User: The target is small ribosomal subunit protein RACK1.

Target sequence: MTEQMTVRGTLKGHSGWVTQIATTPQYPDMILSASRDKSIIMWKLTRDETNYGIPQRSLKGHSHFVSDVVISSDGQFALSGAWDGTLRLWDLTTGVTTRRFVGHTKDVLSVAFSADNRQIVSGSRDKTIKLWNTLGVCKYTIQVSVESGQLQAEDQPHRPHWIPEHSDSLS

Starting minibinder: MKKKKRKYTLDFKDISKGDDPRYSMTIRNDDGKPISPRALLIIGVAIAVYLKENGKAPKRMTLEIEEEEEQ

Here is the predicted structure of the unmutated complex.
Amino acid sequence: MTEQMTVRGTLKGHSGWVTQIATTPQYPDMILSASRDKSIIMWKLTRDETNYGIPQRSLKGHSHFVSDVVISSDGQFALSGAWDGTLRLWDLTTGVTTRRFVGHTKDVLSVAFSADNRQIVSGSRDKTIKLWNTLGVCKYTIQVSVESGQLQAEDQPHRPHWIPEHSDSLS
Amino acid sequence: MKKKKRKYTLDFKDISKGDDPRYSMTIRNDDGKPISPRALLIIGVAIAVYLKENGKAPKRMTLEIEEEEEQ
Repeated sequence: MTEQMTVRGTLKGHSGWVTQIATTPQYPDMILSASRDKSIIMWKLTRDETNYGIPQRSLKGHSHFVSDVVISSDGQFALSGAWDGTLRLWDLTTGVTTRRFVGHTKDVLSVAFSADNRQIVSGSRDKTIKLWNTLGVCKYTIQVSVESGQLQAEDQPHRPHWIPEHSDSLS
Repeated sequence: MKKKKRKYTLDFKDISKGDDPRYSMTIRNDDGKPISPRALLIIGVAIAVYLKENGKAPKRMTLEIEEEEEQ
């Protein structure tokens, strides 16, 4: 989008840096925010000037900075990654962790669902990508090396949710 | 905000041990700049799709990823 953005309100509730925000079209008034305070907050947007958003739930369980959060394409689950080396799958209806993903040996920096929500992908400071099923089983580990540069060591800049234009191209 | 397509060449070698399926992946980009965690994640999703469809990684994969440029 090339539209000019304006601030419409602020959401206050985290005691550390917000690292990621996730939204979903299934619940347009719901926002998830991940933070270095080790928590994820689920917000309900009211869009009114006095209370732009109300914290509905706090998703607690990670023991270190939460680096990333995403919402499944059906809007029912969230997936998070943290510096405790784990991912967590959250049931958004109940707010509880349904699976822990253990296997990375350093901070988890980024997470994603596959398009069908049946595969989970994680990237870690341990220089691997791990591919998981939704039951928490690591199916593949990909050791990453970069011939002409190096992996960035930190979280991505905080950005609104967007979809990559191209994710799979075979030539 | 600028968006730019970046090309990545990915070379895979099967380095599995026992029941631990594992690949070594070497990434080359044409511009020599660092690879972001977001780009790596997009690459990982592409690999996951390929593995589901084919049962093994390709020897080489090329991808173009649209990314934002920072000043």

Model: All structures and effects discussed here are computed predictions, not verified by measurement.

User: The first round replaces K with H at position 3 of the binder, in its first strand, where K3 has no steady target contact. Is this variant worse at binding than the starting design?

Model: No, they're predicted to be comparable, so the start remains the reference, the best design so far. The pose shifts, but H3 also makes no lasting contact, which probably explains the tie.

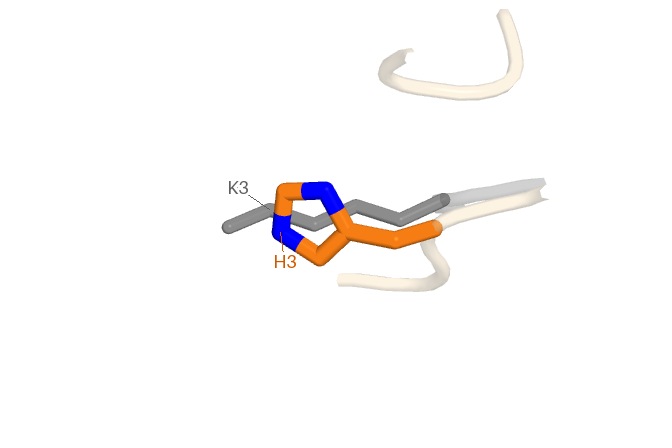
K to H at position 3, with no target residue near enough to draw; close-ups show old side chains gray, new ones orange and target residues blue. Throughout, dashed lines are the polar contacts of just the one model drawn; the text counts only contacts that most of the models share.

User: Imagine changing only E to Y at position 64, a third-strand site without steady target contact. How would affinity compare?

Model: Predicted affinity is roughly unchanged, and the reference stays. Although the binder repositions, the new aromatic ring finds no stable partner on the target.

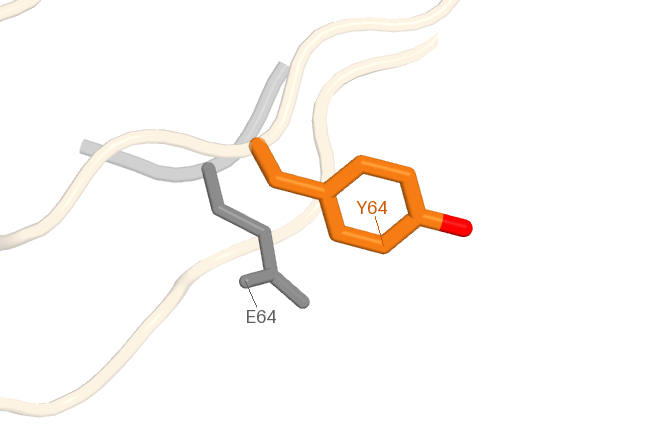
E to Y at position 64, with no target residue within drawing range.

User: Neighboring L63 also lacks a steady contact. Give me a call on L to N at position 63: keep, cut, or indifferent?

Model: Keep; predicted binding improves, making this the reference. N63 has no steady contact either, while the pose shifts and binder I35 leaves target V146. The contacts don't explain the gain.

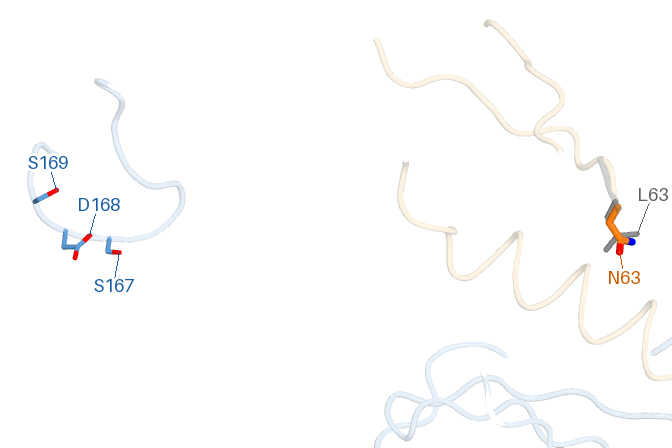
L to N at position 63, with target S167, D168 and S169.

User: In the binder's helix, L41 rests against target S110, V111 and V121. Does binding get worse or better with L to A at position 41?

Model: Better, the prediction says, and the replacement carries forward. A41 only grazes those residues and target A112, but binder I35 regains target V146. Binder P37 now meets target L109 and forms a backbone hydrogen bond with S110. The smaller side chain may let the helix settle more closely.

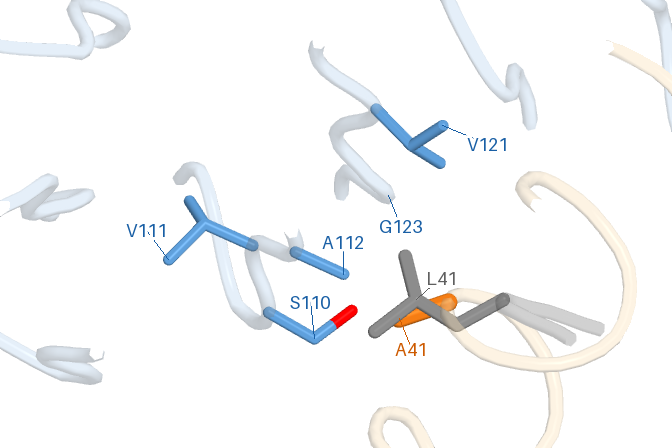
L to A at position 41, with target S110, V111, A112 and V121.

User: Binder loop residue P21 lies against target Y140 and pairs backbones with T141, while helix residue V49 brushes target Q119. Tighter or looser after P to K at position 21 plus V to A at position 49?

Model: Tighter, as modelled, so both join the reference. K21 and A49 retain those contacts, while the pose shifts and binder A48 and K52 stop packing against target Q119. The contacts offer no clear reason, and neither replacement can be credited alone.

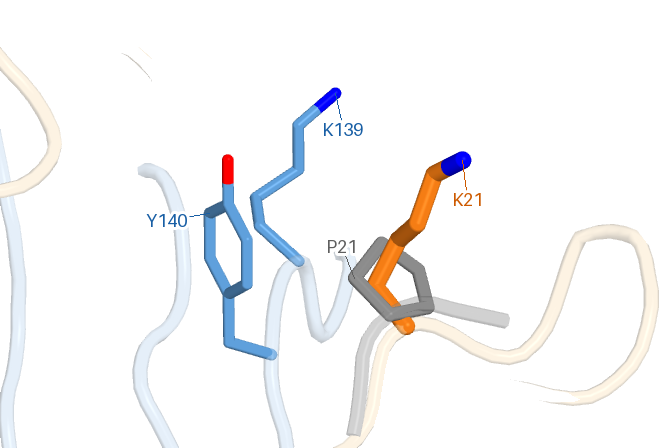
P to K at position 21, with target K139 and Y140.

User: The binder's helix residue K52 forms a salt bridge with target D116. What does K to Y at position 52 do to affinity?

Model: It lowers predicted affinity sharply, so K52 stays. Y52 leans on target Q119, but the bridge disappears, as does binder A48's backbone hydrogen bond to Q119. Binder I27 picks up target V146. The likely cost is that neutral tyrosine cannot complement the aspartate's negative charge.

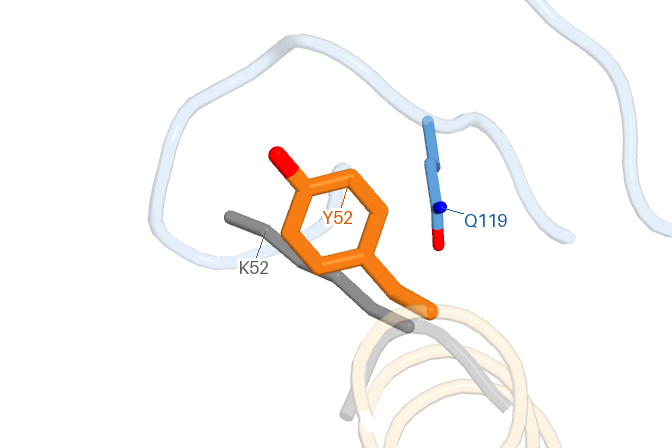
K to Y at position 52, with target Q119.

User: On the same helix, R38 forms a salt bridge with target D68, and L40 contacts target I129. Is R to K at position 38 with L to N at position 40 worse than the reference?

Model: Yes, it's predicted to be worse, and both are dropped. In a shifted pose, K38 loses the bridge and merely skims target S110, while N40 still meets I129. Lysine's shorter reach or a polar amide beside hydrophobic isoleucine could be responsible; this round cannot separate them.

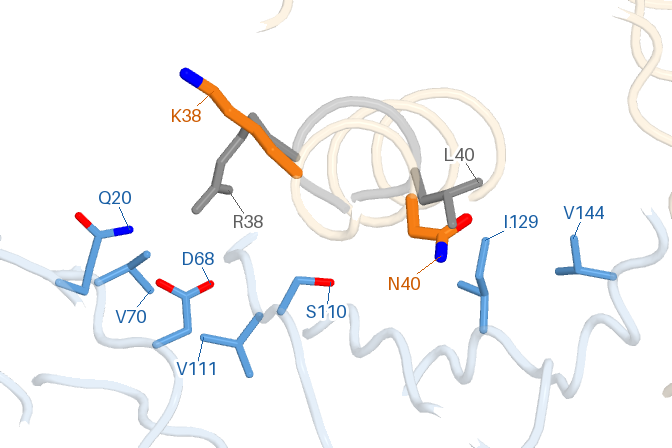
R to K at position 38 and L to N at position 40, with target residues including D68, S110 and I129.

User: Binder R22, in the second strand, lies along target T141 and Q143, and helix residue L51 meets target Y140. Imagine R to Y at position 22 with L to N at position 51. How would affinity compare?

Model: Expected affinity is far lower, so neither is kept. Y22 retains only T141, and N51 still touches Y140. The pose moves, binder I15 loses target Q143, and binder A48 loses its hydrogen bond to target Q119. Asparagine may cover the aromatic ring poorly, though either replacement could be to blame.

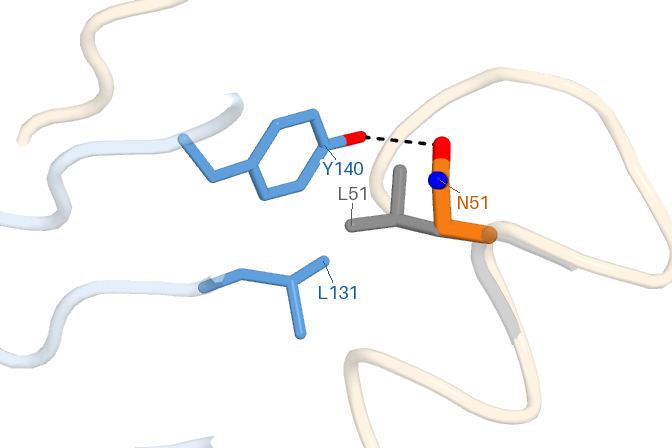
L to N at position 51, with target L131 and Y140.

User: Binder P37 sits against target L109, with a backbone hydrogen bond to S110. Keep, cut, or indifferent on P to K at position 37?

Model: Cut; modelled binding worsens. K37 hardly reaches L109, and the hydrogen bond goes. Binder L40 and V45 also lose target I129 and V121, respectively. Proline's rigid ring plausibly helps seat the start of the helix.

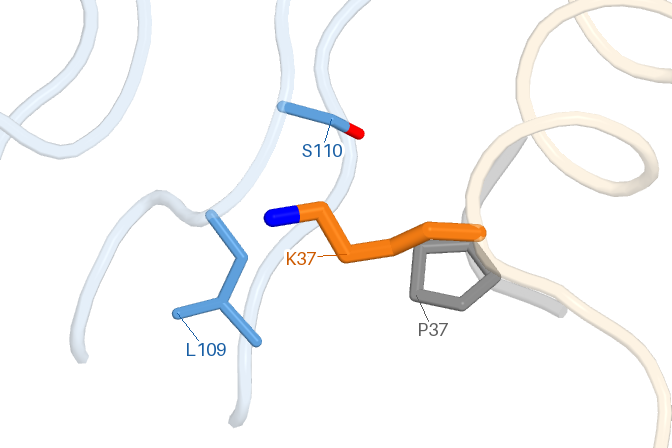
P to K at position 37, with target L109 and S110.

User: Binder loop residue P34 grazes target Q150, while helix residue A48 nestles against target L131 and makes a backbone hydrogen bond to Q119. Is binding worse or better with P to G at position 34 and A to K at position 48?

Model: Much worse, by prediction, and the reference stands. G34 brushes target S148, while K48 contacts L131 and Q119, hydrogen bonding to the latter. As the pose shifts, binder I27 gains target V146 and binder I15 loses target Q143. A floppier loop, crowding by lysine, or both might explain it.

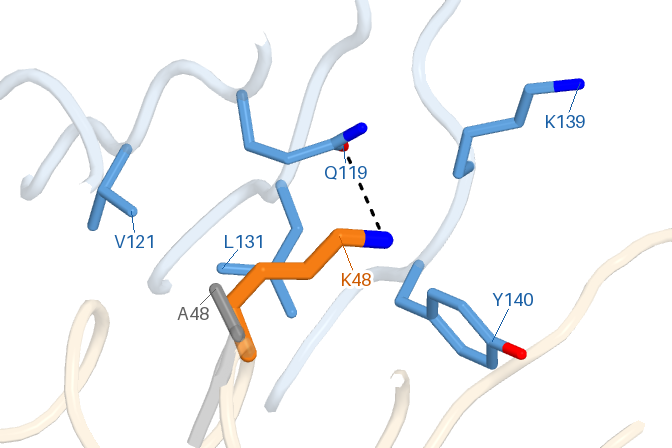
A to K at position 48, with target residues including Q119, V121 and L131.

User: Binder I27, in the second strand, touches target V144 and pairs backbones with S145 and E147. Tighter or looser after I to D at position 27?

Model: Neither, really, in the prediction, so I27 stays. D27 keeps just a glancing contact with S145, and the shifted pose brings binder Y23 against target I142. That may compensate, or this end of the strand may contribute little.

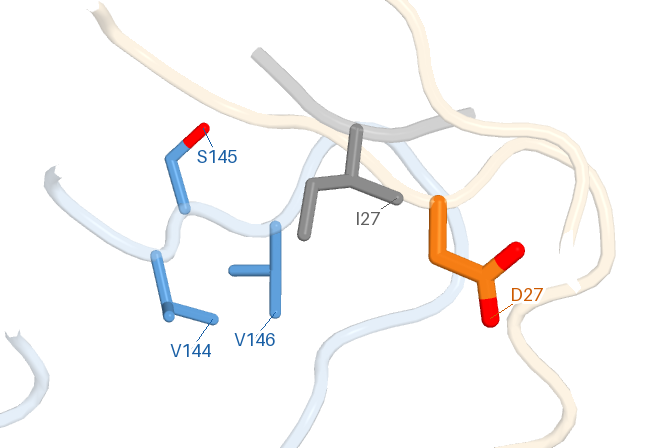
I to D at position 27, with target V144, S145 and V146.

User: Binder V45 rests on target V121, and binder K52 bridges to target D116. What do V to T at position 45 and K to R at position 52 do to affinity?

Model: Nothing meaningful; computed affinity holds steady, and neither is adopted. Both contacts survive, probably because threonine resembles valine in shape and arginine preserves the positive charge.

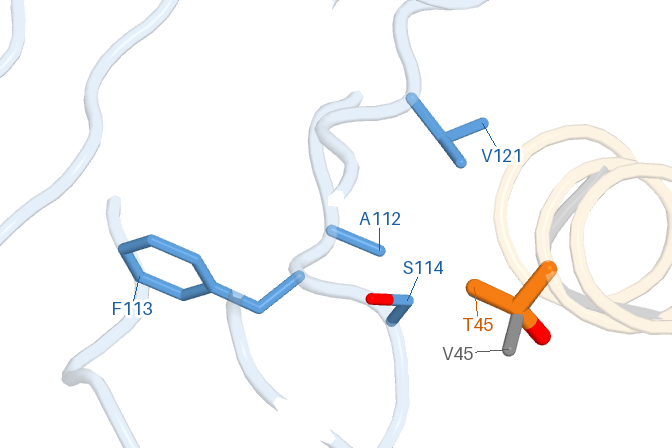
V to T at position 45, with target A112, F113, S114 and V121.

User: Take K to R at position 52 alone, again changing the partner of target D116. Is it worse than the reference?

Model: No, predicted binding is comparable, and K52 remains. R52 holds the salt bridge and adds a hydrogen bond to target Q119, while binder T26 loses contact with target E147. Either positive side chain seems to serve.

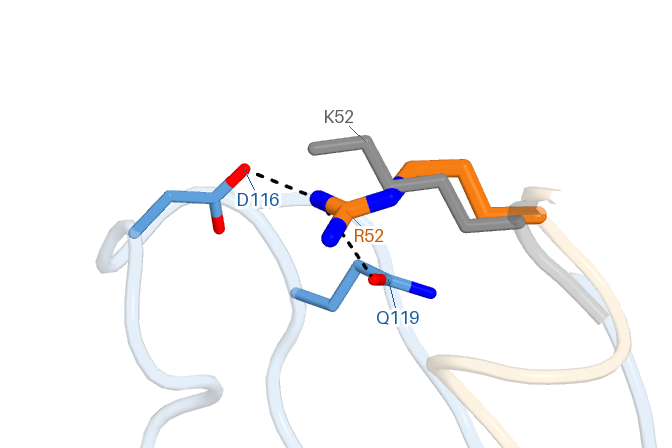
K to R at position 52, with target D116 and Q119.

User: E69, in the binder's tail, has no lasting target contact. Imagine only E to H at position 69. How would affinity compare?

Model: It's expected to be about equal, leaving the reference unchanged. H69 finds no steady partner either, so the charge here probably matters little.

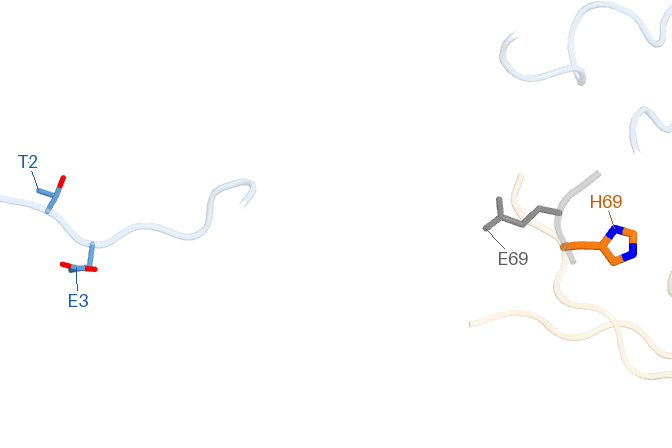
E to H at position 69, with target T2 and E3.

User: Back to binder A48, with its contact to target L131 and backbone hydrogen bond to Q119. Keep, cut, or indifferent on A to K at position 48 alone?

Model: Cut; predicted binding worsens. K48 presses against both residues without that hydrogen bond, and binder I15 loses target Q143. A long, charged side chain apparently fits poorly beside hydrophobic L131. The drop was larger with G34 present, suggesting that glycine added its own cost.

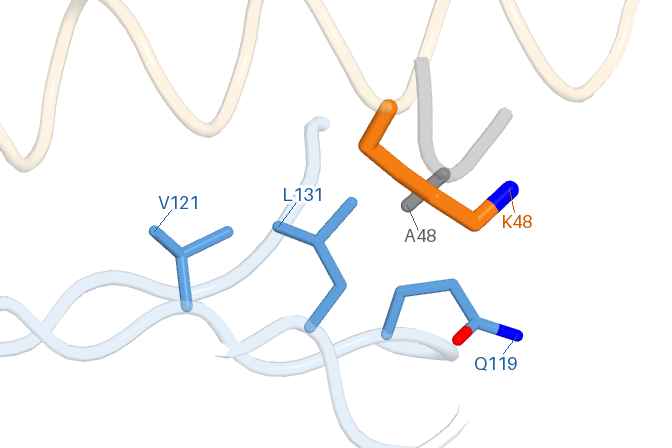
A to K at position 48, with target Q119, V121 and L131.

User: Does binding get worse or better with I replacing K at position 52, where the lysine pairs with target D116?

Model: Far worse is the prediction, so it's discarded. No reliable pose emerges, leaving the contacts of I52 unknown. Still, isoleucine, like tyrosine, cannot form a salt bridge, which fits a need for positive charge here.

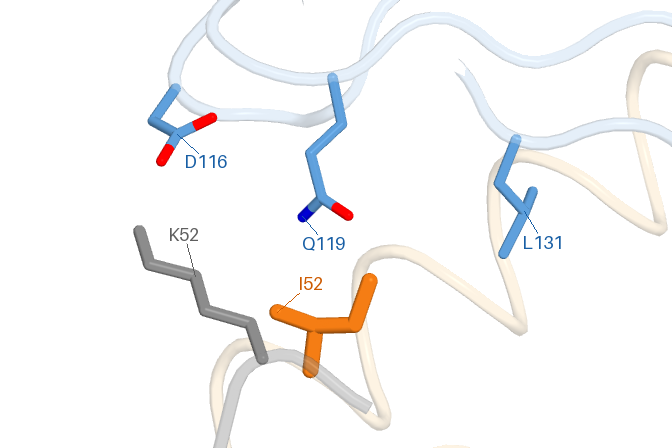
K to I at position 52, overlaid on the earlier design's pose, with target D116, Q119 and L131.

User: Binder strand residue Y23 lies against target Y140 and pairs backbones with T141 and Q143. Tighter or looser after Y to R at position 23?

Model: Much looser, as modelled, so Y23 stays. R23 preserves those contacts and even hydrogen bonds to Y140, though binder I15 loses target Q143. Packing between two aromatic rings probably supplies something that flexible, charged arginine cannot.

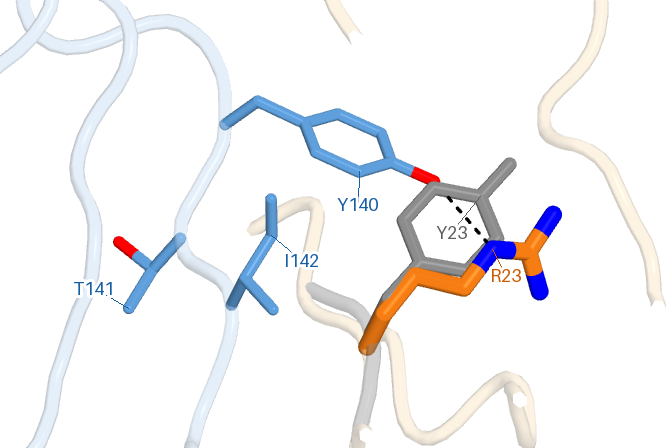
Y to R at position 23, with target Y140, T141 and I142.

User: Which design is best overall, and what does this target want from a binder?

Model: The best carries L to N at position 63, L to A at position 41, P to K at position 21 and V to A at position 49. It's predicted to bind far better than the start, with a confidently modelled interface.

Final sequence: MKKKKRKYTLDFKDISKGDDKRYSMTIRNDDGKPISPRALAIIGVAIAAYLKENGKAPKRMTNEIEEEEEQ

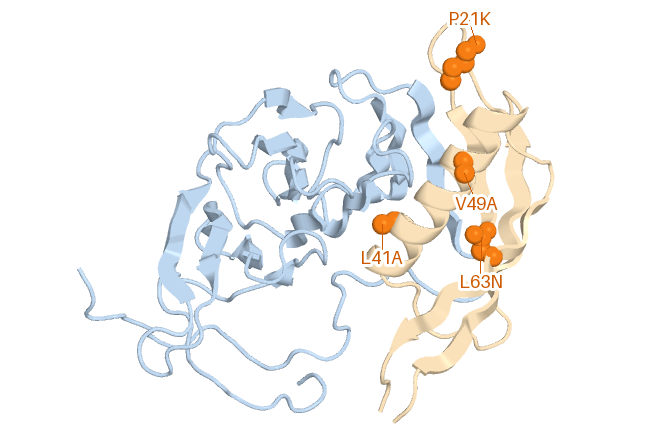
The final complex, with the target pale blue, the binder pale orange and side chains that differ from the start as orange spheres.

The predictions favor a binder whose residues 21 to 27 pair backbones with target T141 to E147, alongside a helix covering nearby hydrophobic residues. The clearest side-chain preferences are tyrosine at binder position 23 against target Y140, and lysine or arginine at 52 facing target D116. Along the helix, they favor proline at 37 and small alanines at 41 and 48. Binder R22, P34, R38, L40 and L51 look worth retaining, though that evidence comes only from paired replacements.

Positions 3, 27, 64 and 69 tolerate the replacements tried. The predictions argue against an uncharged residue at 52, arginine at 23, lysine at 37 or 48, and leucine's bulk at 41.